Interviewer: The target is a predicted lactoylglutathione lyase from Gammaproteobacteria: MKMNYFLFGTNDMRRSIAFYDAFFEGSGTNKIYSEGRMTLWANGEFMFGIVEPFDGEDATNGNGTMLGLNVDSSEEVERLYKKALDLGGASEGEPGMRSGRYAAYVRDLDKNKICLYVM

The starting nanobody, numbered sequentially, is: QVQLQESGGGLVQPGGSLRLSCAASGFTDGTLFSYWVRQAPEKGLEWVSTITLSTGRTYYKDSVKGRFTVSRDNAKNTLYLQMNSLKPEDAAQYYCAALPLEGDGLESYRGQGTQVTVSS

A model of the two together, with the target as the first chain:
Amino acid sequence: MKMNYFLFGTNDMRRSIAFYDAFFEGSGTNKIYSEGRMTLWANGEFMFGIVEPFDGEDATNGNGTMLGLNVDSSEEVERLYKKALDLGGASEGEPGMRSGRYAAYVRDLDKNKICLYVM
Amino acid sequence: QVQLQESGGGLVQPGGSLRLSCAASGFTDGTLFSYWVRQAPEKGLEWVSTITLSTGRTYYKDSVKGRFTVSRDNAKNTLYLQMNSLKPEDAAQYYCAALPLEGDGLESYRGQGTQVTVSS
């Protein structure tokens, strides 16, 4: 079994695309597909995506759901944290050491939670 | 089932050009897009370019924009990757792949690939 993709839901596709296009700019992760109810970004084989829910109901962020993004340095953690906030996201934890790793926590515009960390 | 076979690789000097082909069968109705990935020795797979099957819209990795062009010939069911201004960092095994519409997820057939070697 391989973990090949992960999807967050959105209630405003155009706004969510704008957020993630800007968030990933300069990071090596590129938009690889965007049609209909789905947009995907990737660097390697793993695909991150944003979708309008298949059942047509409102998207939710799910309590206890979080995507972890391993980045190259503490400076990149700090850069992406600030960038997410500048793009209208929210803080869920400022950059700092937690349990032996440097991490920060943000929410996107649909309140989906992301951890940015370096080991 | 979907079958993909890459060809057109070879040895080229820096600054040279190659055109890769991907002969495809068994898709069109269930496939959202086709794409190229590459793998250099001791490196992971790296996405290179995408072309969508419905609209023909294209996407490129930043380091290849302006040098590579992905295209498709629907009559021949063939995907192309035109690679110009090749650099040593472009040397890799190149694979084409396709993402089906719902169902099997992101697993796609990738044949044995085609080797691109860039050296003086």
């Amino acid at each position: 079994m391989k973990m090949n993709y992960f999807l967050f839901g959105t209630n405003d596709m155009r706004r969510s695309i704008a957020f993630y296009d800007a968030f990933f700019e300069g990071s090596g992760t590129n938009k690889i597909y965007s049609e209909g109810r789905m947009t995907l970004w990737a660097n390697g084989e793993f695909m991150f995506g944003i979708v309008e829910p298949f059942d047509g109901e409102d998207a939710t962020n799910g309590n206890g759901t979080m995507l972890g993004l391993n980045v190259d340095s503490s400076e990149e953690v700090e850069r992406l944290y600030k960038k997410a906030l500048d793009l209208g996201g929210a803080s869920e934890g400022e950059p700092g050491m937690r349990s032996g790793r440097y991490a920060a926590y943000v929410r996107d515009l649909d309140k989906n939670k992301i951890c940015l960390y370096v080991m | 089932q979907v079958q993909l076979q890459e060809s057109g690789g070879g040895l080229v000097q820096p600054g040279g050009s190659l055109r890769l082909s991907c002969a495809a069968s068994g898709f069109t109705d269930g496939t959202l897009f086709s794409y190229w990935v590459r793998q250099a020795p001791e490196k992971g797979l790296e996405w290179v370019s995408t072309i969508t099957l419905s609209t023909g819209r294209t996407y490129y990795k930043d380091s290849v924009k302006g040098r590579f062009t992905v295209s498709r010939d629907n009559a021949k069911n063939t995907l192309y990757l035109q690679m110009n201004s090749l650099k040593p960092e472009d040397a890799a095994q190149y694979y084409c792949a396709a993402l089906p519409l719902e169902g099997d997820g992101l697993e796609s057939y990738r044949g044995q690939g085609t080797q691109v070697t860039v050296s003086s």

Designer: All structures and outcomes here are computed, and none is confirmed by experiment.

Interviewer: What do the binder substitutions F33R, T55P and L106V do?

Designer: Predicted affinity falls sharply, so the starting design remains the reference, our best so far. In it, binder Phe33 rests against target Tyr33 and Leu40, Thr55 hydrogen-bonds to target Glu35, and Leu106 meets target Tyr5. The variant cannot be placed reliably, perhaps partly because arginine brings charge into a hydrophobic contact.

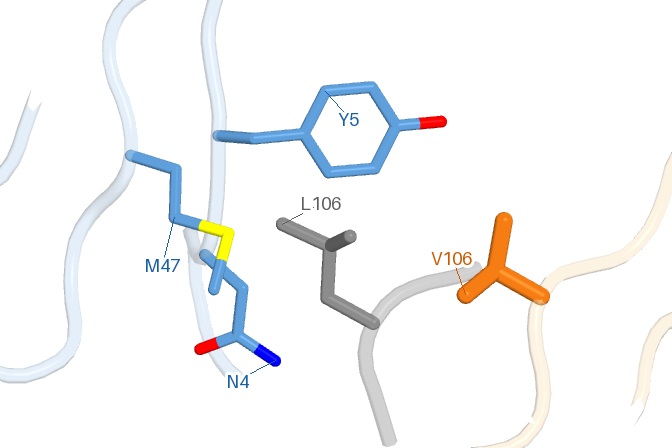
L106V overlaid on the earlier pose near target Asn4, Tyr5 and Met47, with the old side chain gray, the new orange and the target blue. In every panel, a dashed line is a polar contact in that particular model; a bond that most other predictions lack is treated as absent in the text.

Interviewer: And T50I, T52M and R57Q?

Designer: The calculation strongly disfavors them, and no dependable pose emerges. The binder loses the hydroxyls that link Thr50 to target Ile32's backbone and Thr52 to target Glu35, which probably matters more than Arg57's faint contact with target Ser34.

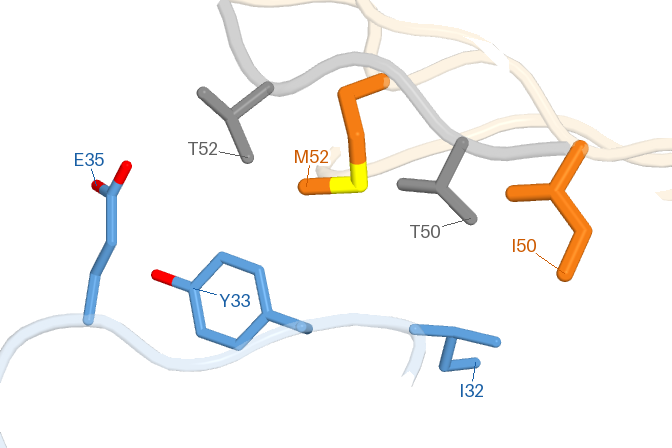
T52M and T50I with target Ile32, Tyr33 and Glu35.

Interviewer: What about R57T with G105A?

Designer: Predicted affinity rises, and this becomes the reference. Binder position 57 goes from grazing target Ser34 to grazing Glu35, while 105 still just brushes target Tyr5. Such light contacts don't explain the gain.

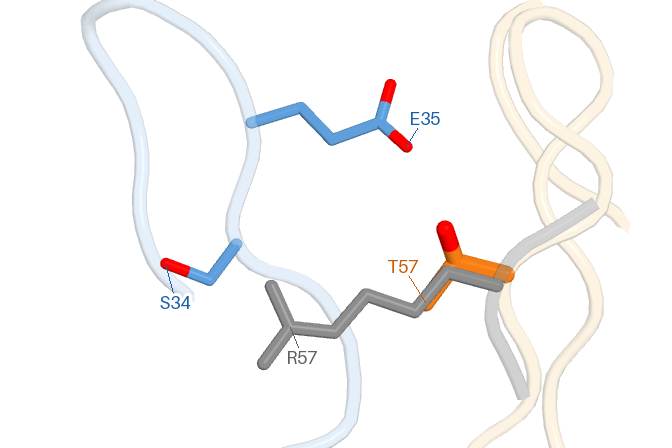
R57T with target Ser34 and Glu35.

Interviewer: How do T55S and E102Y fare?

Designer: Predicted affinity falls steeply. Serine keeps the bond to target Glu35, and neither residue at binder position 102 makes steady contact. Binder Trp47 loses a backbone hydrogen bond with target Asn43, so the effect may be indirect.

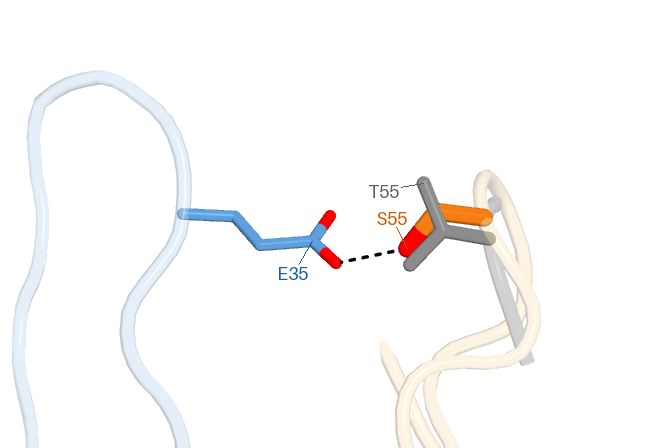
T55S with target Glu35.

Interviewer: What happens with F33W, T50V and L101I?

Designer: They are heavily disfavored, with no reliable modelled pose. Tryptophan may crowd target Ile32, Tyr33 and Leu40, valine lacks the hydroxyl that bonds to Ile32's backbone, and isoleucine reshapes a contact with target Tyr33 and Met38.

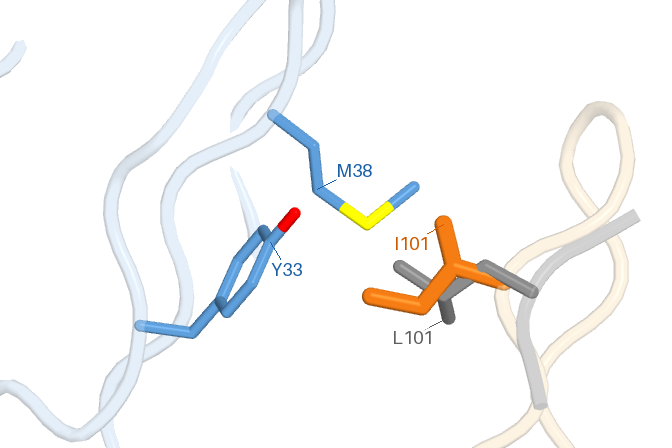
L101I with target Tyr33 and Met38.

Interviewer: And S34L, T55S and L101S?

Designer: The calculation favors them, and all three carry forward. Binder position 34 makes no steady contact either way, Ser55 keeps the bond to target Glu35, and Ser101 gives up packing against target Tyr33 and Met38. That leaves the gain unexplained, but suggests E102Y was the liability when paired with T55S.

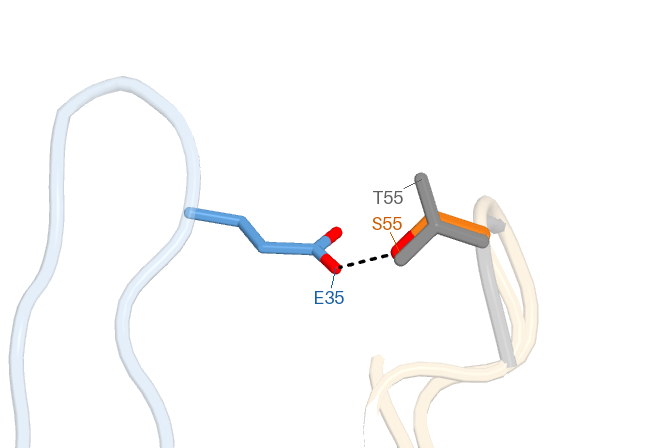
T55S beside target Glu35.

Interviewer: What of Y59R, L99V and G103N?

Designer: Predicted affinity is about level, so the reference stays. Binder Arg59 loses tyrosine's hydrogen bond to target Ser34's backbone and puts positive charge near target Lys31, while Val99 lets go of target Met47. New contacts, including binder Asn103 against target Phe54, may compensate.

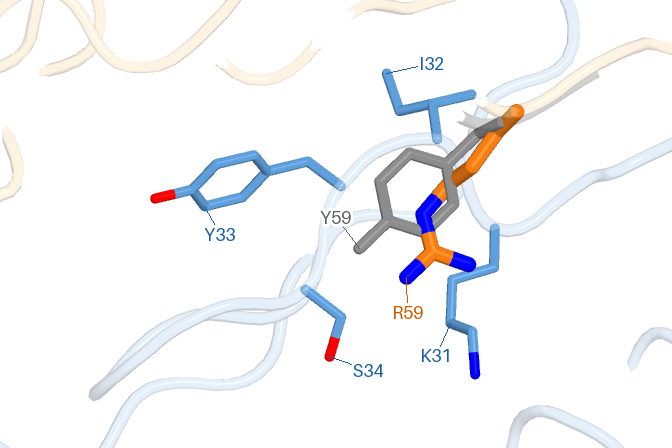
Y59R with target Lys31, Ile32, Tyr33 and Ser34.

Interviewer: How about S55Y, L99Y and G103V?

Designer: Predicted affinity falls. Binder Tyr99 extends its reach from target Met47 to Met38 and Leu40, but Tyr55 loses the bond to target Glu35 and Val103 makes no lasting contact. Binder Asp104's salt bridge to target Arg37 also goes. The polar losses may outweigh the added packing.

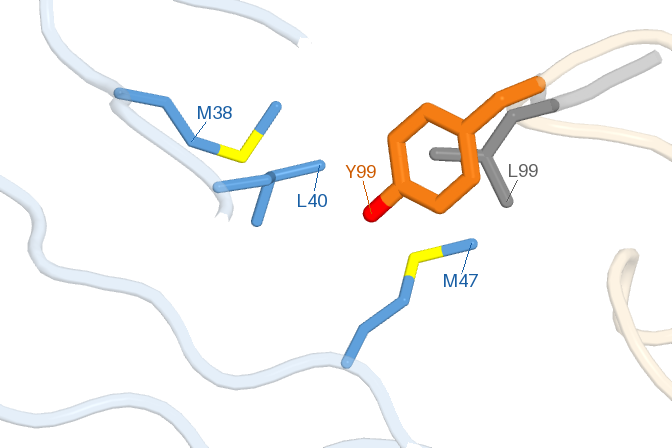
L99Y with target Met38, Leu40 and Met47.

Interviewer: And T50S, Y59I and L99W?

Designer: This variant is strongly disfavored by the calculation. Binder Ser50 keeps its hydrogen bond but stops packing against target Ile32, and Ile59 retains only Ile32 among tyrosine's partners. Binder Trp99 covers more hydrophobic surface, but the pose shifts and hydrogen bonds elsewhere break, possibly to accommodate its bulk.

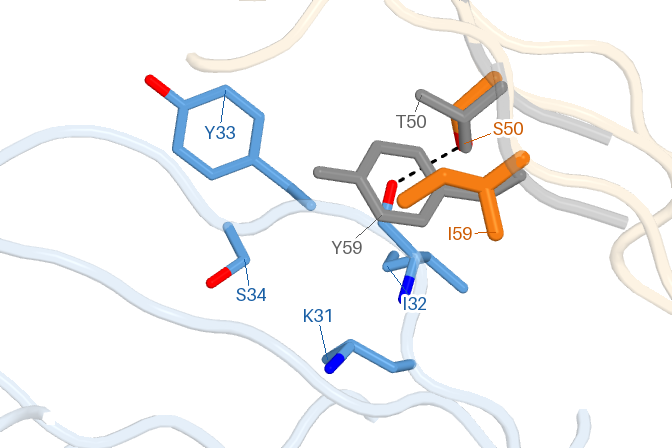
Y59I and T50S with target Lys31, Ile32, Tyr33 and Ser34.

Interviewer: What do Y35K and T52Y give?

Designer: A large fall in predicted affinity, without a trustworthy pose. Lysine replaces a ring lying against target Met47, and tyrosine may be too large for threonine's place beside target Tyr33 and Glu35.

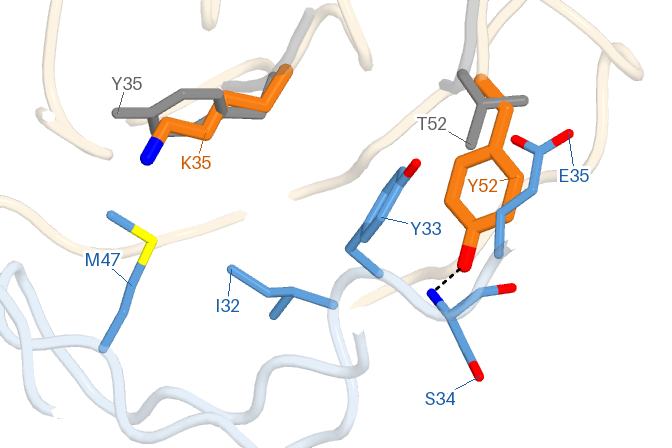
T52Y and Y35K with target Ile32, Tyr33, Ser34, Glu35 and Met47.

Interviewer: What about Y59F, D104S and L106E?

Designer: Predicted affinity drops far below the reference. Binder Phe59 keeps its packing but cannot hydrogen-bond to target Ser34, and Ser104 loses the bridge to target Arg37. Binder Glu106 abandons leucine's contacts with target Tyr5, Met38 and Leu40, a hydrophobic patch that probably suits a charge poorly.

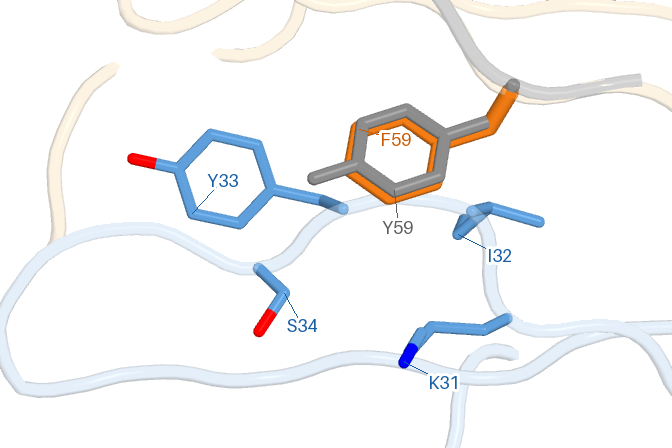
Y59F with target Lys31, Ile32, Tyr33 and Ser34.

Interviewer: And L53I, P100G and G103D?

Designer: They are favored by the calculation and join the reference. Binder Asp103 settles against target Phe54, which glycine only skimmed, and binder Arg110 no longer sits near the like-charged target Lys2. Binder positions 53 and 100 make no steady contact, though glycine could let the loop adjust. No substitution earns the credit alone.

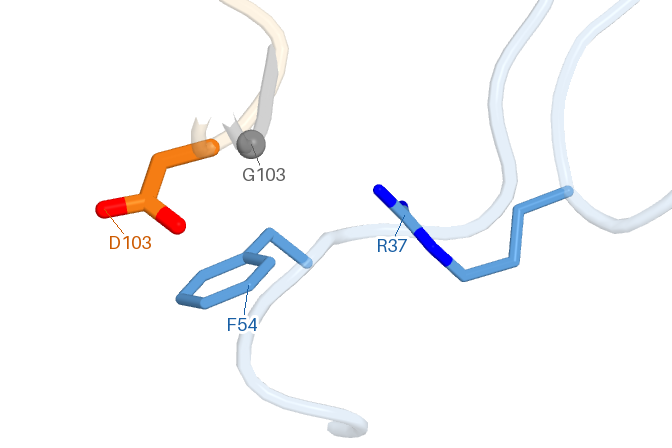
G103D with target Arg37 and Phe54.

Interviewer: How do S55N, Y59F and L106V compare?

Designer: The calculation disfavors them. Binder Asn55 and Phe59 lose their hydrogen bonds to target Glu35 and Ser34, respectively. The shorter Val106 holds target Tyr5 but no longer reaches Met38 or Leu40. Any of these losses could contribute.

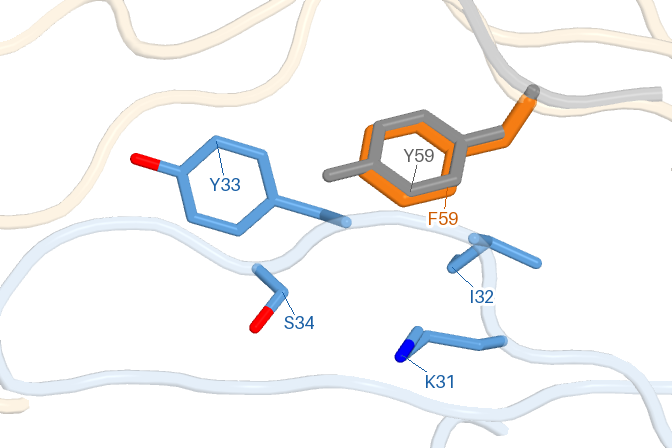
Y59F beside target Lys31, Ile32, Tyr33 and Ser34.

Interviewer: What follows from S54G, D103E and D104G?

Designer: Predicted affinity hardly moves, and the reference stands. Binder position 54 still grazes target Glu35, and Glu103 keeps contact with target Phe54. Gly104 gives up the salt bridge to target Arg37, suggesting that bridge is dispensable here.

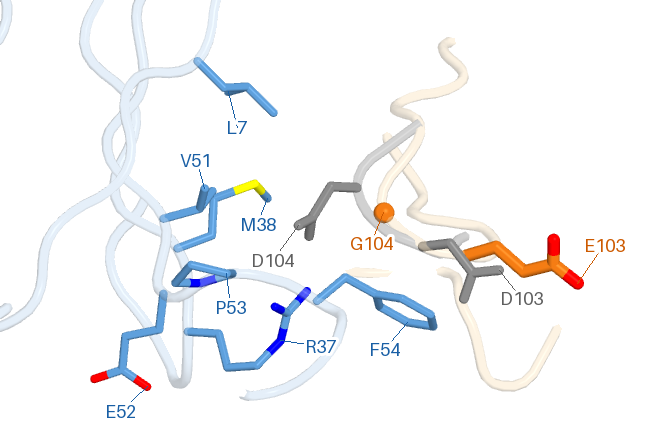
D104G and D103E with target residues including Leu7, Arg37 and Phe54.

Interviewer: And F33H, T52N and D104M?

Designer: Predicted affinity falls a long way, and the pose is uncertain. Histidine is more polar than the ring that lay against target Ile32, Tyr33 and Leu40, asparagine may miss threonine's bond to target Glu35, and methionine cannot form a salt bridge.

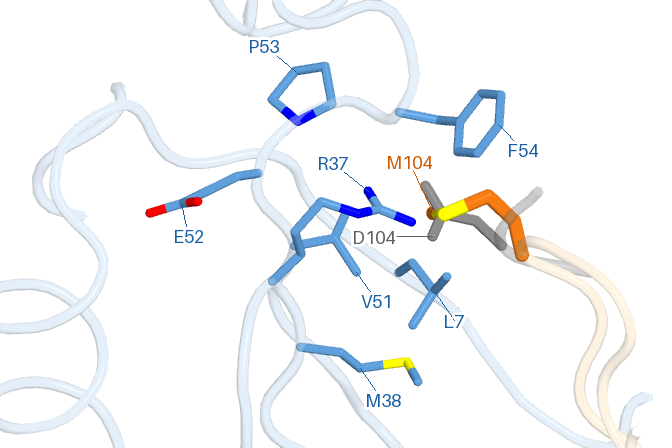
D104M with target residues including Leu7, Arg37 and Phe54.

Interviewer: What about T52Y, S55K and L106W?

Designer: The calculation weighs heavily against them and finds no convincing pose. Large side chains replace the small hydroxyl-bearing pair at target Glu35, and tryptophan may overfill leucine's place against target Tyr5, Met38 and Leu40.

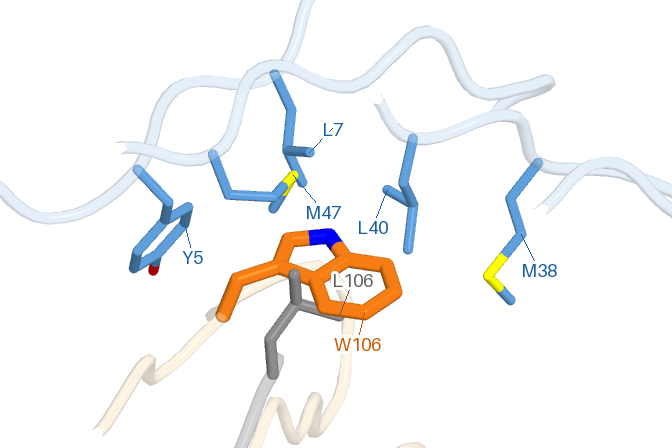
L106W with target Tyr5, Leu7, Met38, Leu40 and Met47.

Interviewer: How do S55T, D103Y and A105P do?

Designer: Predicted affinity falls sharply. Locally little looks amiss: binder Thr55 bonds to target Glu35, Tyr103 bonds to target Arg37 instead of meeting Phe54, and Pro105 presses against target Tyr5. However, binder Trp47 and Asp62 lose their bonds to target Asn43 and Asn30, suggesting a wider disturbance.

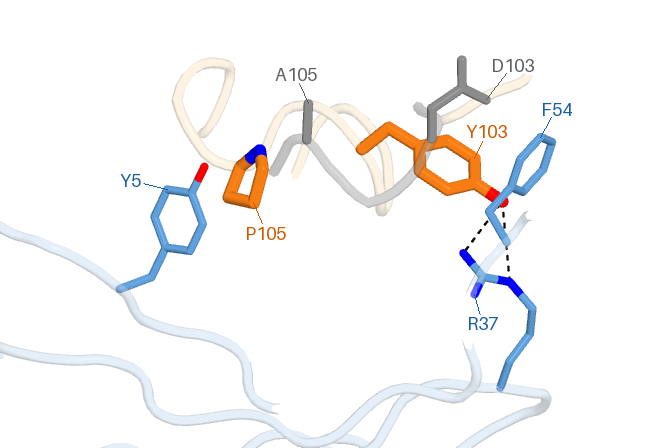
D103Y and A105P with target Tyr5, Arg37 and Phe54.

Interviewer: And S54K with D103Y?

Designer: Predicted affinity is essentially unchanged, so neither is kept. Binder Lys54 only brushes target Glu35, as serine did, and Tyr103 maintains the contact with target Phe54. Tyrosine seems tolerable, which points to A105P, S55T or the combination in the previous variant.

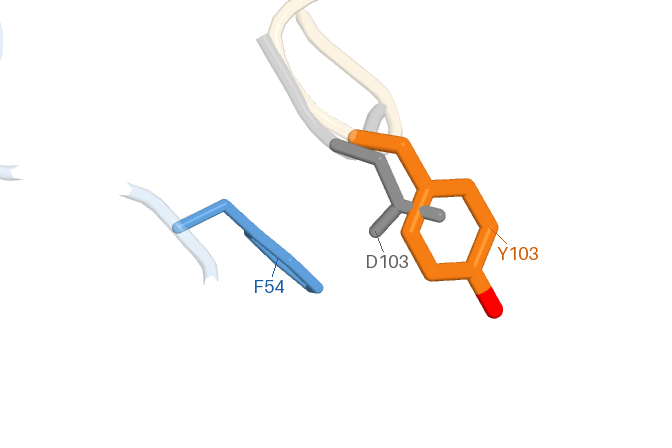
D103Y with target Phe54.

Interviewer: Which design is best overall?

Designer: The one carrying S34L, L53I, T55S, R57T, P100G, L101S, G103D and G105A. Its predicted affinity is far above the start's, and its interface is modelled with confidence: QVQLQESGGGLVQPGGSLRLSCAASGFTDGTLFLYWVRQAPEKGLEWVSTITISSGTTYYKDSVKGRFTVSRDNAKNTLYLQMNSLKPEDAAQYYCAALGSEDDALESYRGQGTQVTVSS

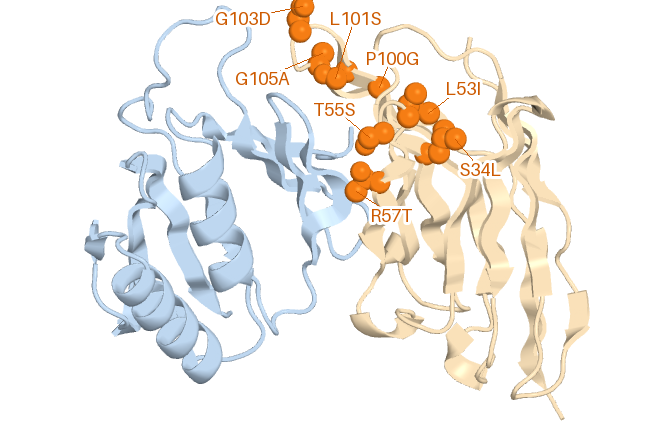
The final complex, with the target pale blue, the binder pale orange and side chains that differ from the start as orange spheres.

Interviewer: What does this target want from a binder?

Designer: The predictions favor a close fit along the target strand from Lys31 to Glu35. On the binder, that means aromatic Phe33 and Tyr59 for packing, the Thr50 and Tyr59 hydroxyls for the strand's backbone, and small hydroxyl-bearing residues at 52 and 55 for Glu35.

They also favor binder Leu106 against target Tyr5, Met38 and Leu40, and binder Tyr35 and Leu99 against target Met47. The framework adds Trp47 and Asp62 at target Asn30, and Arg110 at target Glu45. Binder positions 54, 103 and 104 appear more permissive.

Because the substitutions come in groups, these preferences are inferences. The predictions argue against charge at binder positions 33, 35 and 106, bulk at 52 and 55, and trading established hydrogen bonds for extra hydrophobic contact.